Q: A tyrosine at the very tip of the target chain lies in the binding site. What is it facing?

A: A nanobody designed against this target, the Legionella UPF0102 protein LFA_3775. All structures and outcomes here are computed predictions, with nothing measured in an assay.

Q: These are the starting sequences, each numbered sequentially rather than by an antibody scheme.

Target: MITQQTGRVAEKKALAYLQEQGLKLVTCNYSCRLGEIDLIMRDREYLVFIEVRSRTNANYGGGLASITYSKKQKIIKATSHYLLKNRVQDKFPLRFDVISLDGASSSIVWLKDAFGMDY

Nanobody: QVQLVESGGGLVQAGGSLRLSCAASGFDFRLLIAWWYRQAPGKEREWVAAIIILDPETWYADSVKGRFTISRDNAKNTVYLQMNSLKPEDTAVYYCNVLIQRRGEPARWYWGQGTQVTVSA

Co-folded model of the target and the binder:
């Protein structure tokens, strides 16, 4: 069984960055049969579901700009599972964010409310 | 503003069927997740069923599995709960609870006002 070490490093960097921005950790690496959530955090009244991505500079458009329809659906499915299990479905407005990390430059791009960008 | 209106409740004999509707109306929105809840007199509200709107995946409470079906019609922005083989213990006020995203805003949960379902013996 092989652990994804680069993914864990990126998630740890994203978590530290977001905590510096004032967000509070709820849980990380939430997984269920239907999908997974990298980070679940609180940002004031919002419950925030965060996808952490690493990108390469050579594939800028493919790495930064795209969360696929399929990935969005898996995140929404895992979110629904989390809310039902934890009985918090109507307690908070929800937000879906993306953190994109460039391993070469160590830059961080935080896209708040990333699922609504294509409306 | 987005509004949710439930309908389809009523009085039915045990073994009968009802179809509940939860229709969203308003401007410039998208439905993401819908759930049905119910609350019997003197009891806590309980979850009944859930659906992902765009790529439908469904879940059901054990008490209704095989008898109830959640579905949606995206063209009408409406979620349905088909209730078959109804039992007196299904008597409750049924509520829809829908995660809705308006253009340029975070997604928020909306509740309907509820529709009464009464199942007589």

Each variant is compared with the parent sequence, the best design so far. Tell me plainly whether I52W+R103F helps or harms binding.

A: It harms predicted binding. In the parent, CDR2's Ile52 rests against the target's Ile76 and Lys77, while CDR3's Arg103 packs against the target's terminal Tyr119 and hydrogen bonds to its backbone. The variant has no reliable pose, so neither aromatic can be singled out.

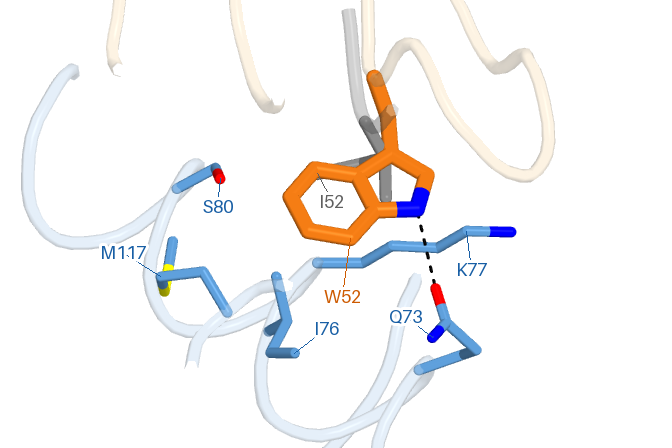
I52W near target Ile76 and Lys77, with the old side chain gray, the new one orange and target residues blue, as in all close-ups. Here and below, any dashes link polar atoms that lie close in one sampled model; the text goes by what most predictions agree on, which may be fewer bonds.

Q: How is binding affected by R108Y?

A: Very positively, in the prediction, and this becomes the parent. Arg108 in CDR3 hydrogen bonds to the target's Tyr46 and touches its Pro93. Tyrosine does both and also packs against Tyr46, so a flat ring probably suits this patch better than a flexible, charged chain.

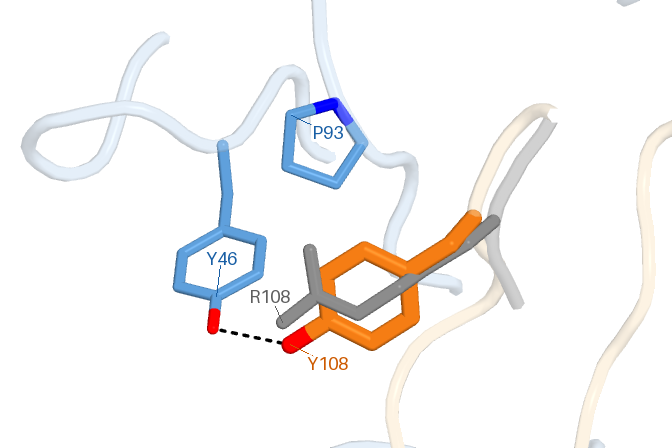
R108Y with target Tyr46 and Pro93.

Q: Does N97Y+P106W weaken the interaction?

A: Yes, the predicted interaction is far weaker. In CDR3, Asn97 only grazes the target's Asp90, and Pro106 lies against its Tyr46 and Asp113. No dependable pose emerges; crowding or losing proline's rigidity could be responsible.

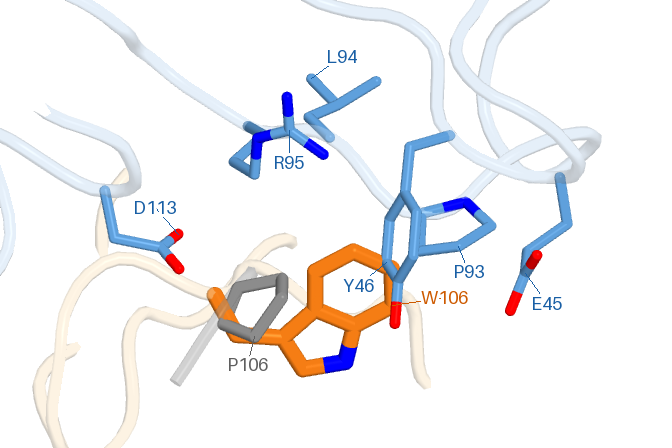
P106W laid onto the parent's pose, near target Tyr46 and Asp113.

Q: My colleague thinks I33T+Y108R binds more poorly than the parent. Is that true?

A: Yes, it is predicted to bind much more poorly, with no trustworthy pose. Restoring Arg108 undoes the earlier gain. Threonine also puts a polar group where CDR1's Ile33 meets the target's Ile76 and Ser80, which may compound the loss.

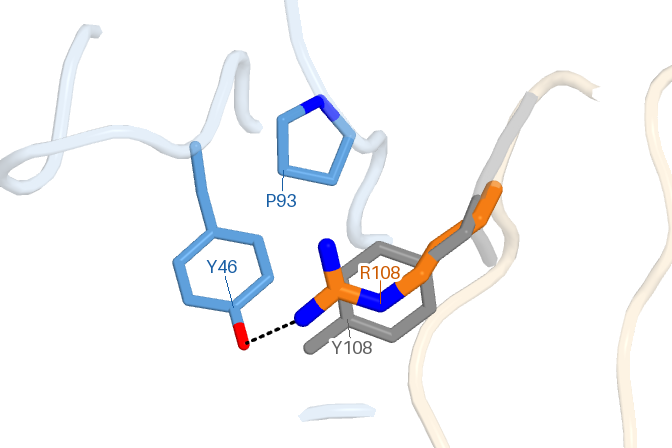
Y108R with target Tyr46 and Pro93.

Q: Does D55F+P106F help or harm?

A: It harms predicted binding badly, leaving the pose unresolved. Phenylalanine cannot make the salt bridge between CDR2's Asp55 and the target's Lys77. An aromatic also replaces Pro106 again, but with a second mutation present the cause stays open.

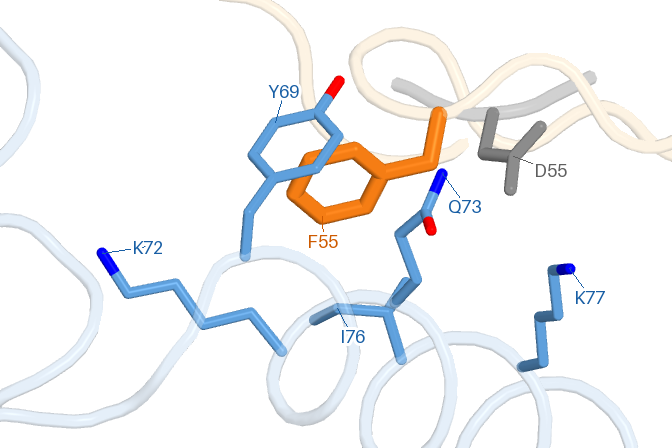
D55F near target Gln73, Ile76 and Lys77.

Q: How is binding affected by R103K?

A: It isn't, really, according to the prediction, so the parent stays. Lysine packs against the target's Tyr119 as arginine does and adds a hydrogen bond through its own backbone. Arginine's particular head group seems dispensable.

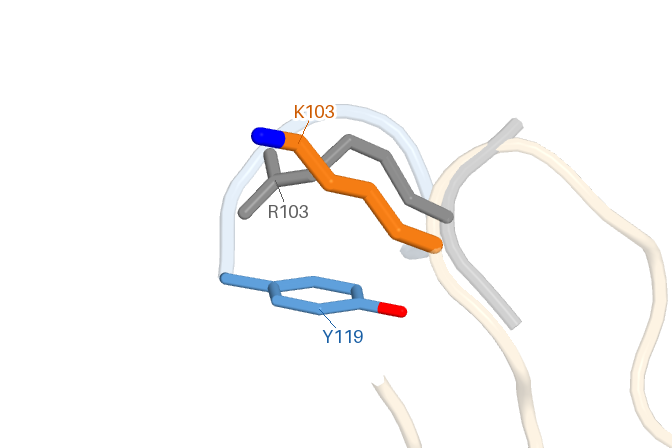
R103K with target Tyr119.

Q: Does D55E weaken the interaction?

A: No, the modelled interaction is essentially unaffected, and the parent is unchanged. The longer acid keeps the salt bridge to the target's Lys77, while the binder's Glu57 switches from that lysine to the target's Arg33. This basic patch apparently accepts either acid.

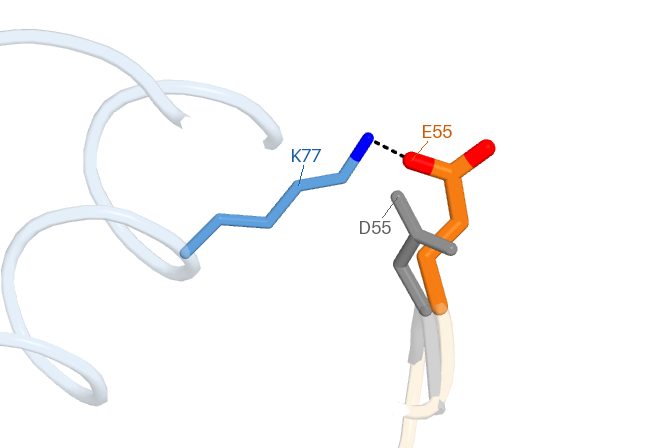
D55E beside target Lys77, with the old binder laid onto the new pose.

Q: Is my colleague right that Y108L binds more poorly?

A: Yes, as predicted here. Leucine still touches the target's Pro93 but loses both the hydrogen bond and the packing with its Tyr46. Hydrophobicity alone seems insufficient at this position.

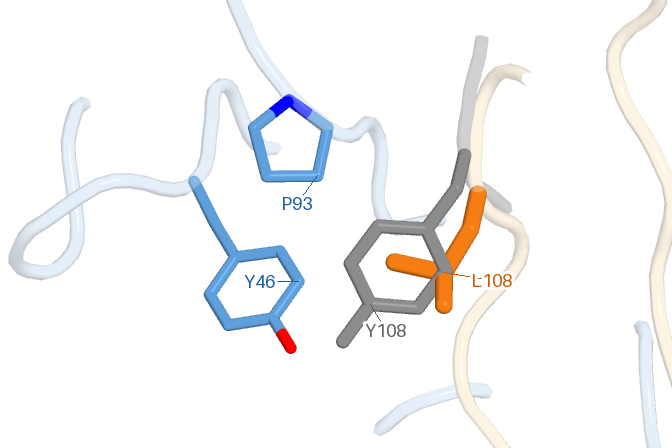
Y108L with target Tyr46 and Pro93.

Q: Tell me whether I33V+L99P helps or harms.

A: It helps predicted binding, and both mutations carry forward. Val33 meets the target's Leu84 instead of Ile76 and Ser80, while CDR3's Pro99 keeps leucine's contact with the target's Leu94. The binder's Leu32 gains a backbone hydrogen bond to Ser80, and its Ile52 leaves the target's Ile76 and Lys77. The smaller side chains may let it settle differently against the helix, though neither earns the credit alone.

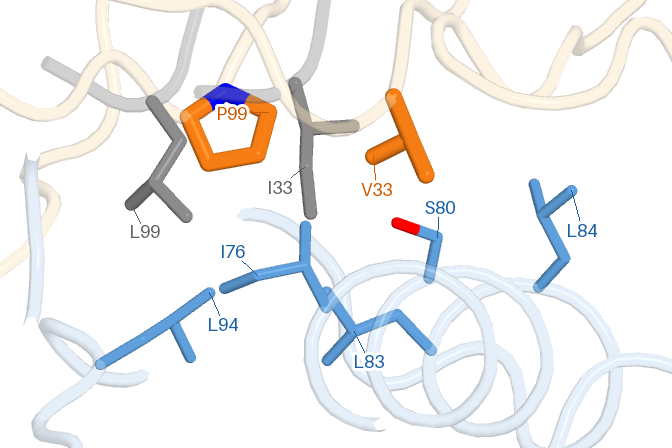
I33V+L99P with target Ile76, Ser80, Leu84 and Leu94.

Q: What does Q101L do to binding?

A: Very little, in the prediction, and it is not kept. CDR3's Gln101 touches the target's Gly116, whereas leucine reaches its Phe96 and Tyr119. Meanwhile the binder's Arg30 loses its hydrogen bond to the Gly116 backbone, so gains and losses may cancel.

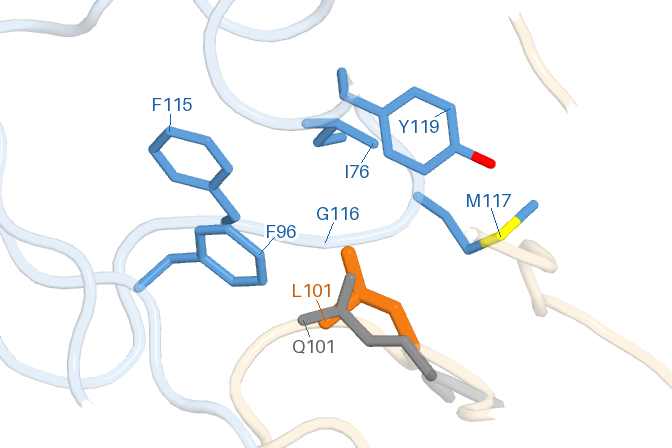
Q101L with target Phe96, Gly116 and Tyr119.

Q: Does F29N+I52L weaken the interaction?

A: Yes, it weakens the modelled interaction. CDR1's Phe29 barely reaches the target's Met117, and asparagine meets Asp118 instead. Ile52 by now lies against the target's Ser80, His81 and Leu84, while leucine touches only Lys77. The binder's Leu32 and Arg30 also lose hydrogen bonds. A poorer fit along the helix is plausible, from either mutation.

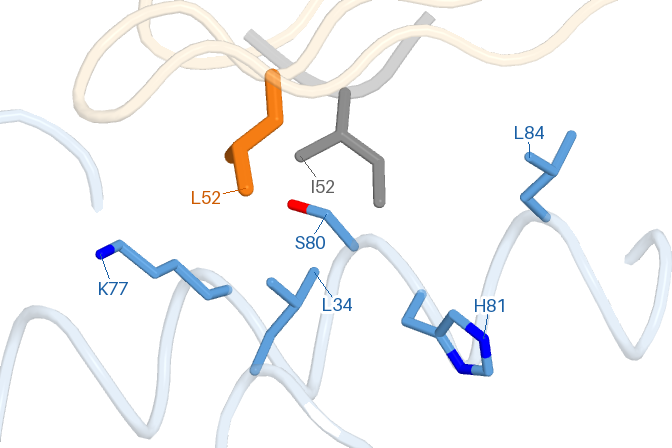
I52L with target Lys77, Ser80, His81 and Leu84.

Q: My colleague expects R30K+L54I to bind more poorly. Does it?

A: No, predicted binding is comparable, and the parent stands. In CDR1, Lys30 trades arginine's contacts with the target's Ile76, Gly116 and Met117 for Asp118. In CDR2, Ile54 meets the target's Gln73 and Met117, where leucine meets Ile76 and Lys77. These conservative changes seem to swap contacts of similar worth.

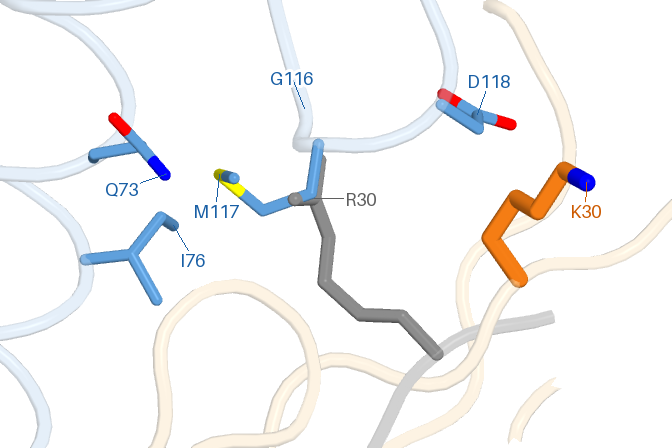
R30K with target Ile76, Gly116, Met117 and Asp118.

Q: Does F29L+A107L help or harm?

A: It harms predicted binding severely. Leu29 makes no lasting contact. CDR3's Ala107 pairs backbone to backbone with the target's strand at Leu94; Leu107 still touches that residue, but the hydrogen bond disappears and the pose shifts. Losing this pairing may matter, although either mutation could trigger it.

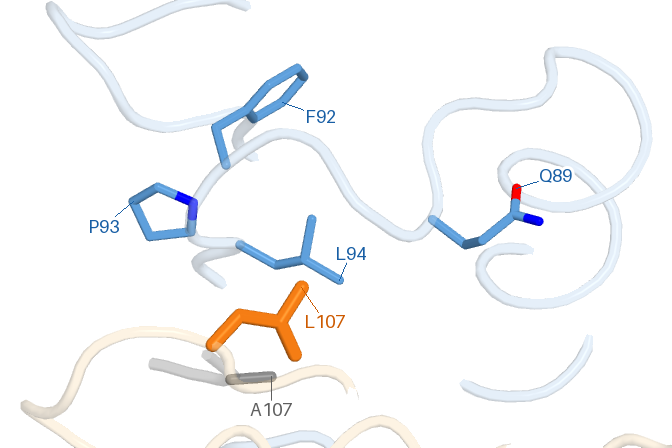
A107L with target Pro93 and Leu94.

Q: How is binding affected by R30F+R103A?

A: Positively, in the prediction, making this the parent. Phe30 keeps the contact with the target's Met117 but gives up Ile76 and the hydrogen bond to Gly116. Ala103 still touches the target's Tyr119, and the binder's Gln101 gains a hydrogen bond to the target's Phe115 backbone. The partly hydrophobic tail may prefer nonpolar partners to two arginines, but their separate effects are unknown.

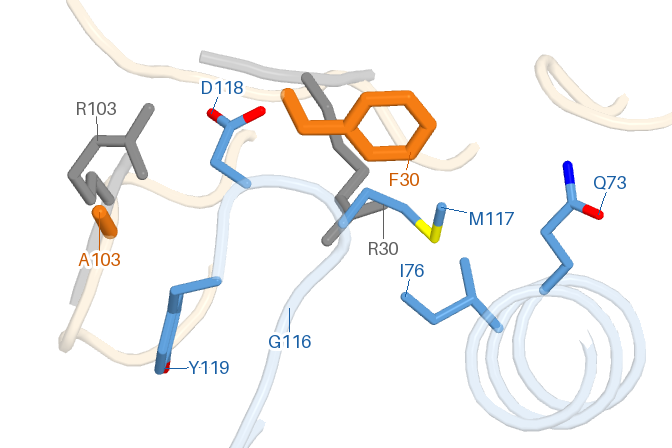
R30F+R103A with target Gly116, Met117 and Tyr119.

Q: Does W59M+A107F weaken the interaction?

A: Yes, the computed interaction weakens. CDR2's Trp59 covers the target's Leu84 and Lys85, whereas methionine meets Leu84 and Arg87. Phe107 keeps the backbone pairing and adds the target's Phe96, so bulk here need not break that bond. However, the binder's Leu32, Val33 and Trp35 each lose a contact while others form, and the contacts give no clear explanation.

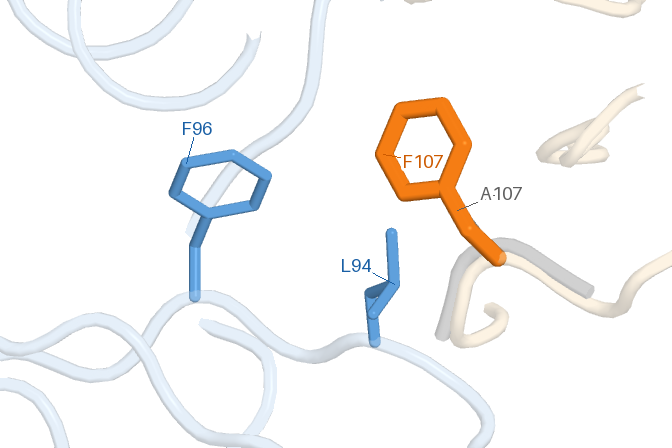
A107F with target Leu94 and Phe96.

Q: Is my colleague right that F30S+P99Y binds more poorly?

A: Yes, predicted binding is far poorer, without a credible pose. Serine removes the ring lying against the target's Met117, and tyrosine may be too large for Pro99's place beside the target's Leu94. Either could be responsible.

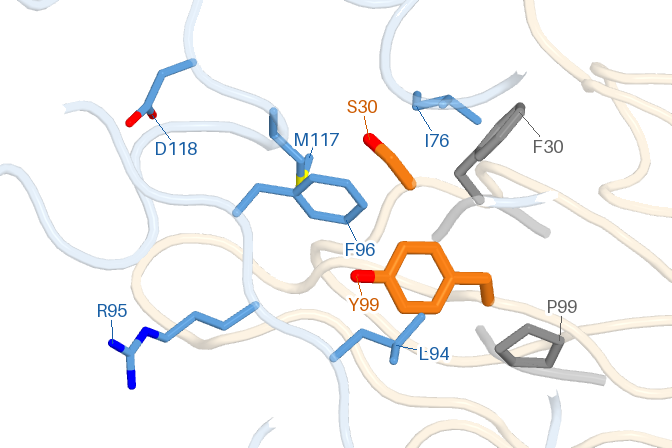
F30S+P99Y with target Leu94, Phe96 and Met117.

Q: Which design is best overall?

A: The one carrying R30F+I33V+L99P+R103A+R108Y, which has a confidently modelled interface and is predicted to bind far better than the start.

Final nanobody: QVQLVESGGGLVQAGGSLRLSCAASGFDFFLLVAWWYRQAPGKEREWVAAIIILDPETWYADSVKGRFTISRDNAKNTVYLQMNSLKPEDTAVYYCNVPIQRAGEPAYWYWGQGTQVTVSA

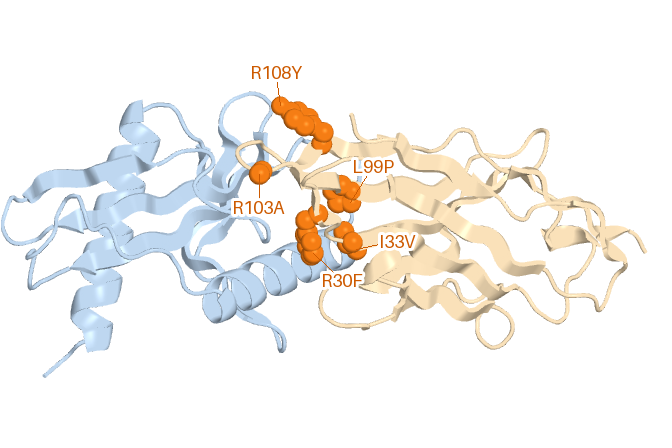
The final complex, target pale blue and binder pale orange, with side chains that differ from the start as orange spheres.

Q: What does this target want from a binder?

A: The predictions favor tyrosine at binder position 108 over arginine or leucine. It is the clearest single gain, although in the final model it keeps only its contact with the target's Pro93. Beside it, they favor retaining Pro106 and Ala107, whose backbone pairs with the target's Leu94.

The target's helix around Leu83 and Leu84 takes hydrophobic cover from Val33, Trp35, Ile52 and Trp59, while its Gln89 and Asp90 meet Tyr37, Trp109 and Trp111. Acids at binder positions 55 and 57 complement its Arg33 and Lys77. Val33 with Pro99 is favored as a pair, as is Phe30 with Ala103 against the target's tail.

The predictions discourage large aromatics at 52, 55, 97, 99 or 106, bulk at 107, and small polar residues at 30 or 33. Those warnings all come from paired mutations, so each is tentative.